# A nanobody against a probable chorismate pyruvate-lyase

Target, a probable chorismate pyruvate-lyase from Betaproteobacteria: MKLKLHLHRPDRRAYSMDGGGWLPMLPLDLRPGVSSDFLRSKIMSAWLRESGSLTARLQRYGTTRVMRVRQTRAVPNRDERWFLGVNKSRQANQSLMIREVVLTVDGVPWVFAHTLANAPAMRLLRRAGRNALAVVLFTDPQVSAGPLQYHRVDVRHPLYRAAQTWCDDTTDGKPTGKPLALMARRALFTRGAARLLVTEVFLPLVATSAPHPRA

Starting nanobody: QVQLQESGGGLVQAGGSLRLSCAASGRTDSLKIDGWFRQAPGKEREFVTAIFIITGYTNYADSVKGRFTISRDNAKNTAYLQMNSLKPEDTAVYYCAGSKRWVRLWTVVPDYWGQGTQVTVSS

Modelled complex:
């Protein structure tokens, strides 16, 4: 009884503000040959389109570690409920879990990841433990990855607000303020009844990474 | 807007140990990484070690790995450098350094410097 009243206050802003902002294609300014900052757009586009393990790609740039930021119960928004296959029942939604991590390269945050998991998916989260979720998702042959969707999130979006903690106010030692927007992507992963909506927000330093991994 | 103050330098025999402290004050909530550099006479200032305040990730120069340990008391805004198995070649002025940026401190000029503390290792 007491546990329900004071243990859970879902962050509904994270889910309800932008249920329709996810698109199957990159914004126009990130397509090759469009942006005036061609190299930065090319680097960011390549990261956003990575169809394999993002963690494996990060490892080519340096020591990659997973830092768990938050793990708690959540109430998904309408869009997320649809993806998780629970859009007609609120009872199943009350057992959903958020797992938020920061993926770091040599201690520097590169990706803020927000995973929403249904009850059957809790086994997959437990198998990952403190490791990157990608280790479980890309090595299990029964896991299916859905198509990527993309969103440019700004200060009004809860994902931006959660991710901005990990952003600099500066670029290369010069003050630039907080970024106006961050690029995010998401995909649904399934294994039987288990469903995980993995959302990744790319932090600004990713766009300045070298075009090739370190040797 | 961040001030760094070293302490704990001095004279020590080879094979001995010494612990340096770096207290940060001012706008310390903006600080992302602390570290240590050193400068021996006639040499360039070189990276020794760094610790990311929130992630806890550490990096060490090859010359000090296994002998030096960096740690941080975040409640006190103080970084520590435990130096063990000291050698005469460790003799240098040791500088505390820090950055308000998420950077690899060993690849950039730090945003903040302390005044330095002398460490002398006698044979």
């Amino acid at each position: 009884m007491k546990l329900k009243l004071h243990l859970h206050r879902p962050d509904r802003r994270a889910y309800s503000m932008d249920g329709g902002g996810w698109l199957p294609m990159l914004p126009l300014d990130l397509r090759p040959g469009v942006s005036s900052d061609f190299l930065r757009s090319k680097i960011m586009s390549a990261w956003l389109r990575e169809s394999g393990s993002l963690t494996a790609r990060l490892q080519r740039y340096g020591t990659t570690r997973v830092m768990r930021v938050r793990q708690t119960r959540a109430v998904p928004n309408r869009d997320e409920r649809w993806f998780l296959g629970v859009n007609k029942s609120r009872q199943a939604n009350q057992s959903l879990m958020i797992r938020e991590v920061v993926l770091t390269v040599d201690g520097v945050p590169w990706v803020f990841a927000h995973t929403l998991a249904n009850a059957p998916a809790m086994r997959l989260l437990r198998r990952a433990g403190r490791n990157a979720l990608a280790v479980v998702l890309f090595t299990d042959p029964q896991v299916s990855a859905g198509p990527l969707q993309y969103h440019r999130v700004d200060v009004r979006h809860p994902l931006y607000r959660a991710a901005q903690t990990w952003c600099d106010d500066t670029t290369d030692g010069k003050p630039t303020g907080k970024p106006l927007a961050l690029m995010a992507r998401r995909a649904l992963f399934t294994r039987g009844a288990a469903r995980l909506l993995v959302t990744e927000v790319f932090l600004p330093l990713v766009a300045t990474s070298a075009p090739h991994p370190r040797a | 807007q961040v001030q760094l103050q070293e302490s704990g330098g001095g004279l020590v025999q080879a094979g001995g140990s010494l612990r340096l402290s770096c207290a940060a004050s001012g706008r310390t909530d903006s600080l992302k990484i602390d570290g240590w550099f050193r400068q021996a006479p006639g040499k360039e200032r070189e990276f020794v070690t760094a610790i990311f305040i929130i992630t806890g990730y550490t990096n060490y120069a090859d010359s000090v790995k296994g002998r030096f340990t960096i740690s941080r008391d975040n409640a006190k805004n103080t970084a520590y450098l435990q130096m063990n198995s000291l050698k005469p070649e460790d003799t240098a002025v040791y500088y505390c350094a820090g950055s308000k940026r998420w950077v690899r401190l060993w690849t950039v000029v730090p945003d903040y410097w302390g005044q330095g503390t002398q460490v002398t290792v006698s044979s």

The site centres on the target's Asp106–Gly107 loop, flanked by Thr63, Arg65 and Met67 and by a strand carrying Val108, Pro109 and Trp110. Trp166 and Asp168 lie nearby. The binder, numbered sequentially rather than by an antibody scheme, approaches with CDR2 and CDR3, and every mutation is in the binder. All structures and effects on binding here are computed, not measured.

## CDR2 and the Asp106–Gly107 loop

What happens on changing tyrosine 57 to histidine in CDR2?

Prediction: The variant underperforms badly in silico and cannot be placed reliably. Tyr57 lies against the target's Thr63, Arg65, Asp106 and Gly107, and a smaller, more polar ring probably covers that patch poorly.

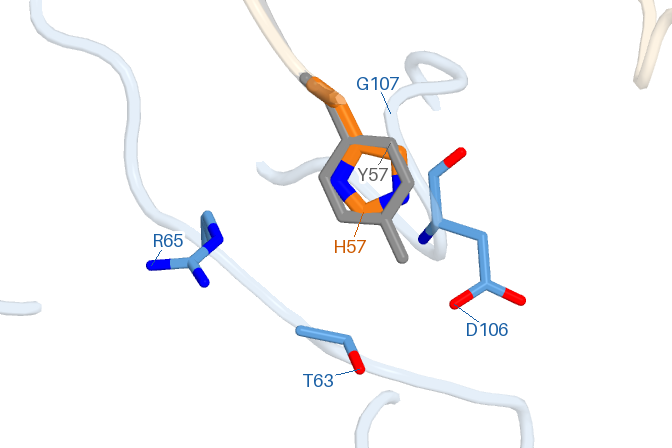
Tyrosine 57 to histidine beside Thr63, Arg65, Asp106 and Gly107, with the old side chain gray, the new one orange and target residues blue. Dashes in these pictures mark polar contacts in a single prediction; the text goes by what most predictions agree on, which may be fewer bonds.

What about tyrosine 57 to glutamate, with arginine 101 to lysine and arginine 104 to tyrosine in CDR3?

Prediction: A much weaker binder is expected, its pose uncertain. Arg101 originally touches the target's Asp168, and Arg104 forms a salt bridge with Asp106. Removing that bridge while bringing a negative charge near Asp106 may contribute.

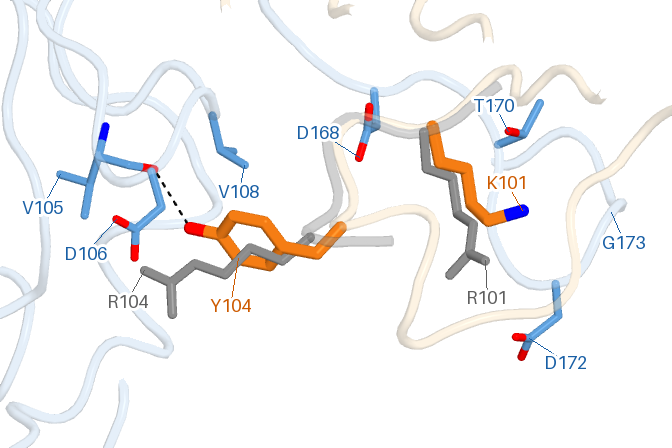
Arginine 104 to tyrosine and arginine 101 to lysine, with target residues including Asp106, Val108 and Asp168.

How does tyrosine 57 to leucine fare alongside arginine 101 to aspartate and valine 103 to threonine?

Prediction: Binding is predicted to suffer greatly, and no dependable pose emerges. Leucine lacks tyrosine's flat ring, and Asp101 could repel the target's Asp168. Val103 only grazes the target's Val108 to begin with.

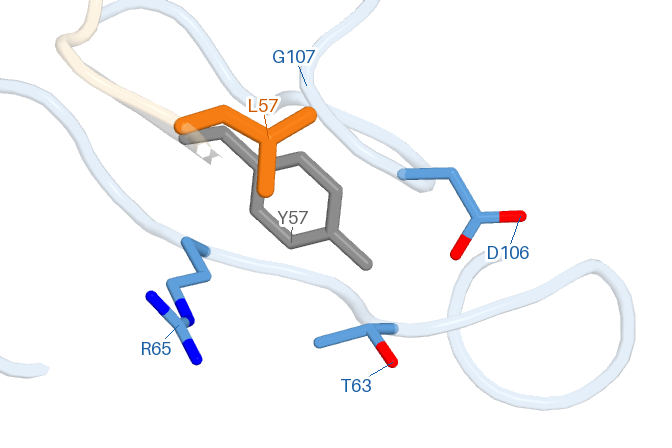
Tyrosine 57 to leucine, overlaid on the earlier pose near Thr63, Arg65, Asp106 and Gly107.

Suppose we change phenylalanine 52 to histidine and tyrosine 57 to asparagine?

Prediction: The pair falls far behind in silico, without a trustworthy placement. Phe52 rests on the target's Gly107 and Val108, so both mutations put smaller, polar groups where aromatic rings had covered the loop.

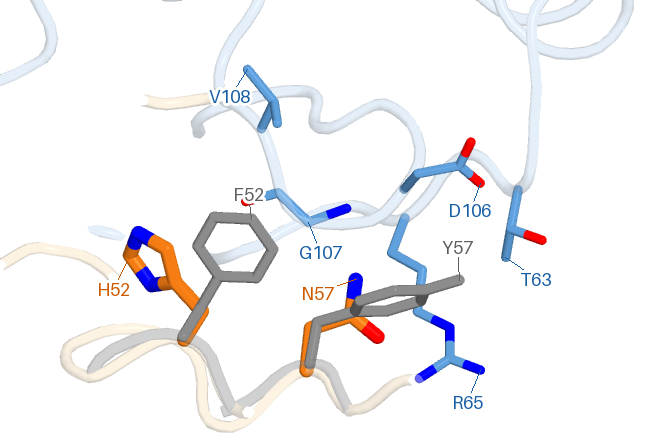
Phenylalanine 52 to histidine and tyrosine 57 to asparagine, overlaid on the earlier pose around Asp106, Gly107 and Val108.

And isoleucine 54 to phenylalanine with tyrosine 57 to arginine?

Prediction: This is expected to bind far more weakly, in no well-defined orientation. Phenylalanine may crowd the target's Met67 and Trp166, which Ile54 touches, and arginine may be repelled by Arg65.

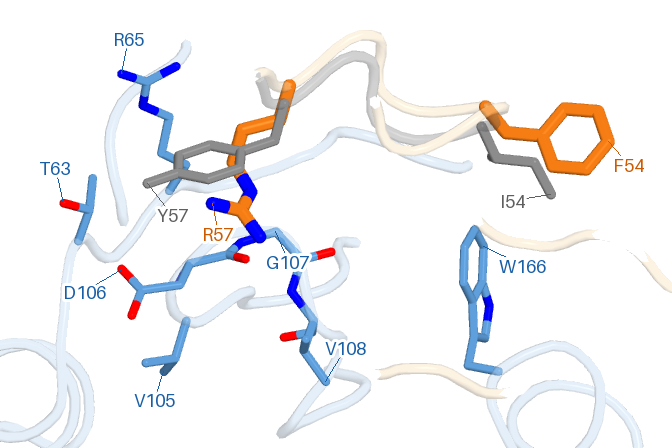
Isoleucine 54 to phenylalanine and tyrosine 57 to arginine, overlaid on the earlier pose near Arg65, Asp106 and Trp166.

What does phenylalanine 52 to valine do alone?

Prediction: It is predicted to improve binding and becomes the running best. Val52 keeps the target's Gly107 but loses Val108. The binder's Thr55 now meets Gly107, Trp102 trades packing on Trp166 for Val108, and Arg104 gives up its salt bridge and lies against Trp110. A smaller nonpolar side chain may let its neighbours settle closer.

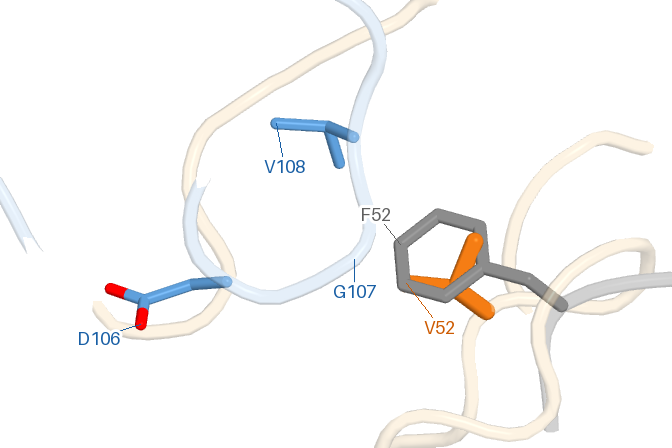
Phenylalanine 52 to valine beside Asp106, Gly107 and Val108.

## The margins of CDR1 and CDR3

What follows from aspartate 34 to methionine in CDR1, with serine 99 to threonine and valine 109 to threonine in CDR3?

Prediction: The variant outperforms the running best in silico, and all three mutations carry forward. None of these positions steadily touches the target before or after, and the binder's Ile54 loses Met67. The contacts do not explain the gain.

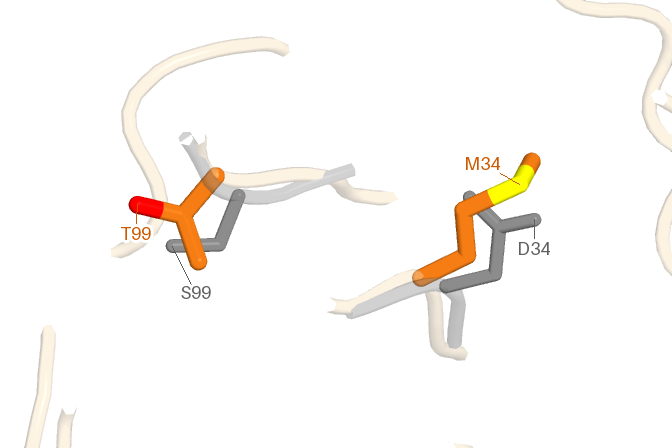
Aspartate 34 to methionine and serine 99 to threonine, with no target residue close enough to draw.

What if tyrosine 57 to arginine is paired with tryptophan 106 to arginine?

Prediction: Binding is predicted to be severely impaired, and the pose becomes unreliable. The binder's Trp106 has no lasting target contact, whereas Tyr57 by now hydrogen-bonds to the target's Asp106 as well as covering it. Losing tyrosine is the likelier cause.

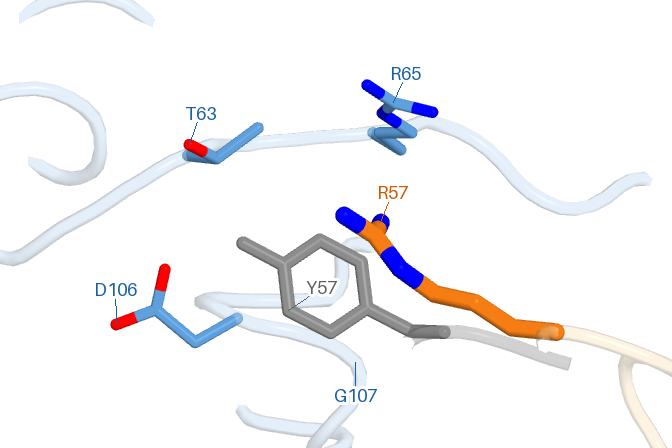
Tyrosine 57 to arginine near Thr63, Arg65, Asp106 and Gly107.

How about lysine 100 to serine with tryptophan 106 to lysine?

Prediction: A stronger binder is expected, and this becomes the running best. Position 100 only brushes the target's Asp168 before and after, while the new Lys106 just reaches the target's Asp106. Elsewhere, Val52 picks up Val108, Tyr57 hydrogen-bonds to Thr63, and Arg104 hydrogen-bonds to the Thr208 backbone. The benefit may be indirect, and neither mutation can be credited alone.

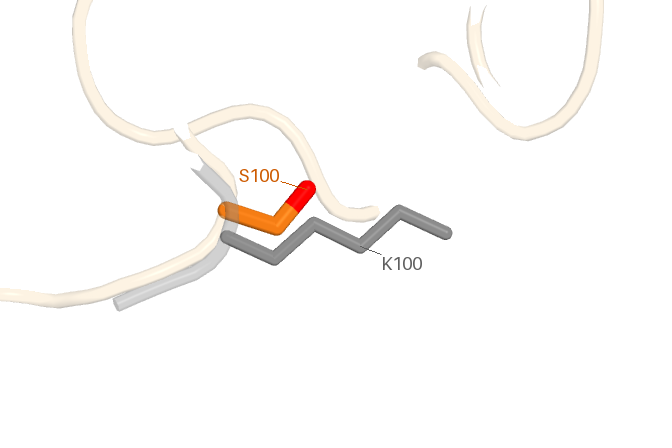
Lysine 100 to serine, with no target residue near enough to show.

## CDR2 and its neighbours

What comes of isoleucine 54 to histidine with tyrosine 57 to histidine?

Prediction: The variant substantially underperforms in silico. His54 loses isoleucine's contact with the target's Trp166, and Val52 leaves Val108. His57 still touches Thr63, Asp106 and Gly107 but loses Arg65 and the hydrogen bonds, suggesting that tyrosine's reach and hydroxyl matter.

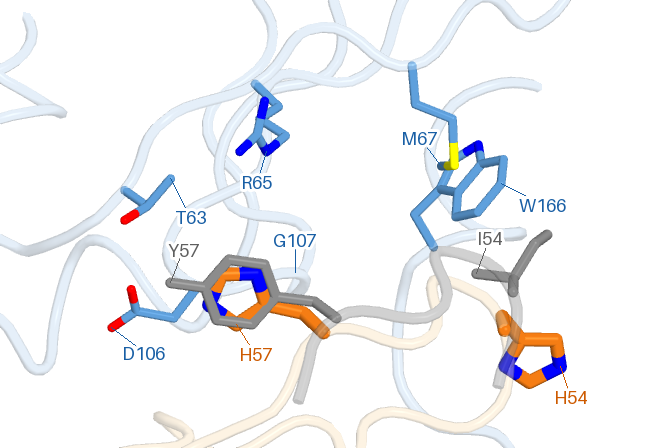
Isoleucine 54 and tyrosine 57 to histidine, with Thr63, Arg65, Met67, Asp106, Gly107 and Trp166.

And aspartate 29 to phenylalanine, valine 52 to asparagine and leucine 105 to proline?

Prediction: Much weaker binding is expected, with no settled pose. Asp29 in CDR1 has no steady contact, and Leu105 in CDR3 only skims the target's Asp106. Asparagine may suit Val52's place against Gly107 and Val108 poorly, and proline could distort CDR3.

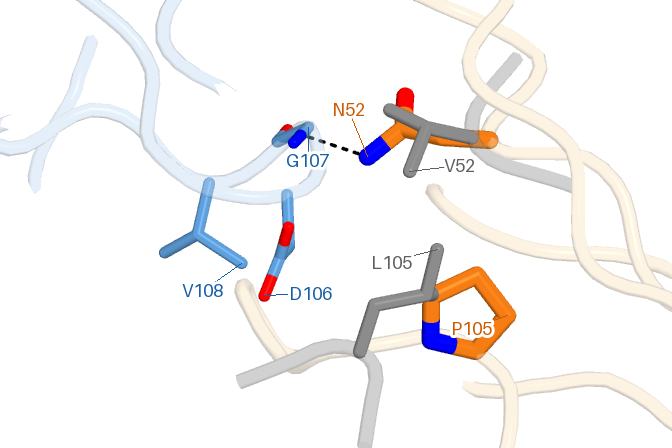
Valine 52 to asparagine and leucine 105 to proline near Asp106, Gly107 and Val108.

## CDR3 from Asp168 to Trp110

What is the effect of arginine 101 to asparagine with lysine 106 to leucine?

Prediction: The pair is predicted to impair binding sharply. Asn101 exchanges the target's Asp168 for a hydrogen bond to the Thr170 backbone, and Leu106 makes no steady contact. The Val52–Val108 contact and the hydrogen bonds to Thr63 and Thr208 also disappear. Removing two positive charges near target aspartates may contribute.

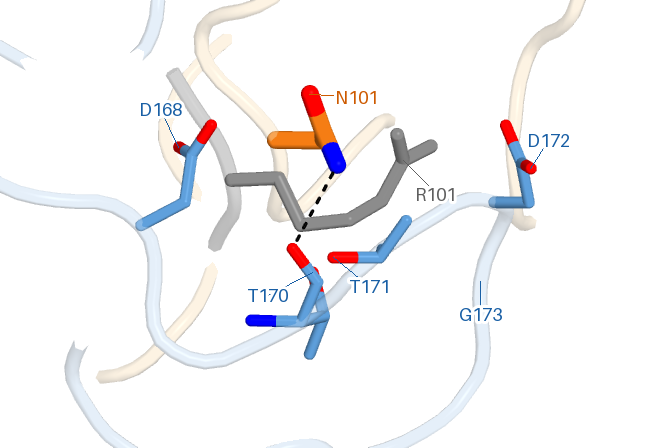
Arginine 101 to asparagine beside Asp168, Thr170 and Asp172.

Consider tryptophan 102 to isoleucine, valine 103 to tryptophan and arginine 104 to tryptophan: what results?

Prediction: The variant trails by a wide margin in silico, its placement doubtful. Trp102 covers the target's Val108, Pro109 and Cys167 and hydrogen-bonds to the Trp166 backbone, which isoleucine's side chain cannot do. New bulk at 103, previously just touching Val108 and Leu205, and at 104, beside Trp110, may add crowding.

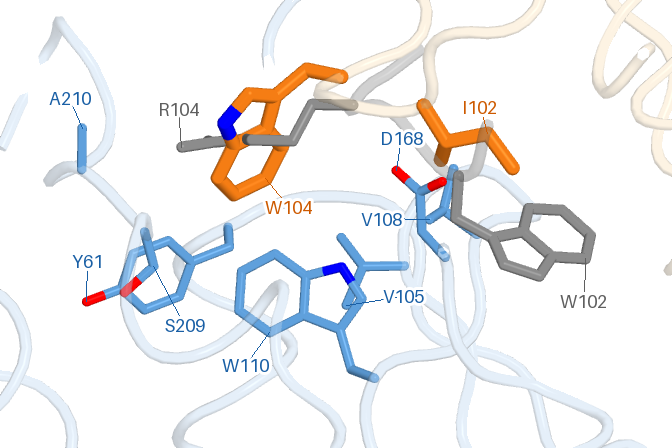
Tryptophan 102 to isoleucine and arginine 104 to tryptophan near Tyr61, Val108, Trp110 and Asp168.

What about arginine 101 to leucine and arginine 104 to methionine?

Prediction: Computed binding is about unchanged, and the running best stays. Leu101 still touches the target's Asp168. Met104 loses the Thr208 hydrogen bond but lies along Val105, Asp106, Val108 and Trp110, perhaps offsetting that and the lost Val52–Val108 and Tyr57–Thr63 interactions. Charge at 101 and 104 therefore seems dispensable if packing is preserved.

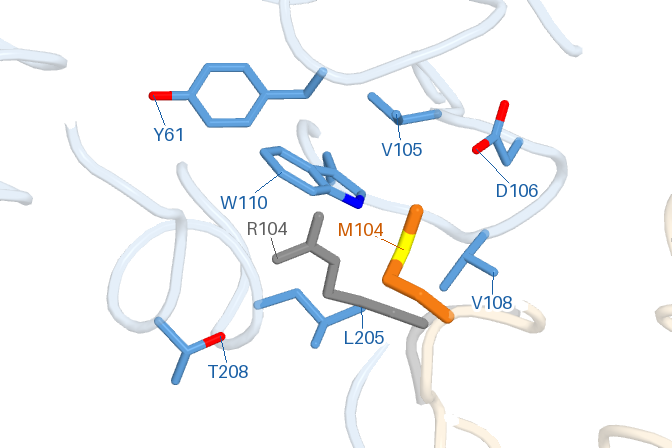
Arginine 104 to methionine among Val105, Asp106, Val108, Trp110 and Thr208.

## CDR1 and CDR2

How do aspartate 29 to phenylalanine, valine 52 to asparagine and isoleucine 54 to valine behave together?

Prediction: A far weaker binder is expected, in a shifted pose. Phe29 grazes the target's Thr171, Val54 keeps Trp166, and Asn52 swaps valine's packing for a hydrogen bond to the Gly107 backbone. Trp102 moves from Val108 toward Trp166 and Asp168, Arg104 leaves Trp110 and bonds to the Tyr61 backbone, and Tyr57 loses its bond to Thr63. The new polar contacts apparently do not repay the lost packing.

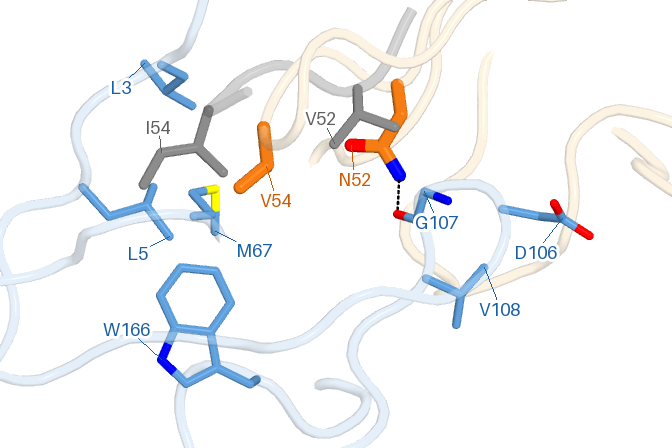
Isoleucine 54 to valine and valine 52 to asparagine near Met67, Gly107, Val108 and Trp166.

## The whole interface

The best design carries Met34, Val52, Thr99, Ser100, Lys106 and Thr109. It far outperforms the start in silico, with a confidently modelled interface.

Its sequence: QVQLQESGGGLVQAGGSLRLSCAASGRTDSLKIMGWFRQAPGKEREFVTAIVIITGYTNYADSVKGRFTISRDNAKNTAYLQMNSLKPEDTAVYYCAGTSRWVRLKTVTPDYWGQGTQVTVSS

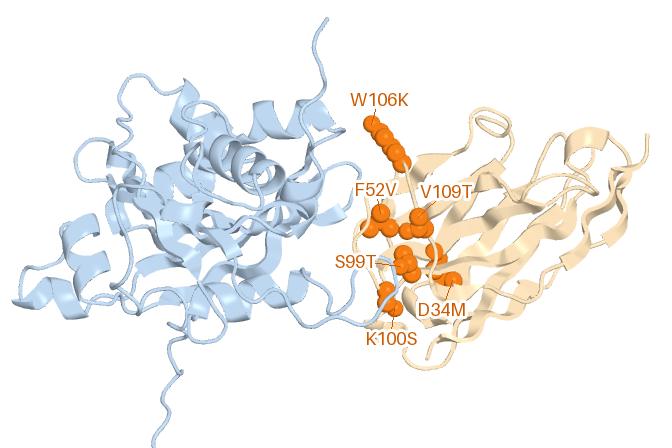
The final complex, target pale blue and binder pale orange, with side chains that differ from the start as orange spheres.

So what does this target want? The predictions favor tyrosine at binder position 57, covering the target's Asp106–Gly107 loop and hydrogen-bonding to Thr63 and Asp106. Every variant replacing it fares far worse, though only histidine is tested alone. They favor small, nonpolar valine at 52, with Thr55 bonding to the Gly107 backbone and Ile54 against Trp166.

In CDR3 they favor keeping Trp102 across the target's Val108 and Pro109, with its backbone bonded to Asp168. Position 101 appears to need a side chain that rests on Asp168, and 104 a long, flexible one beside Trp110; two arginines or a leucine–methionine pair serve about equally. On the evidence of combined mutations, they disfavor polar residues at 52, rings at 54, short polar residues at 101, proline at 105 and wholesale replacement of 102–104.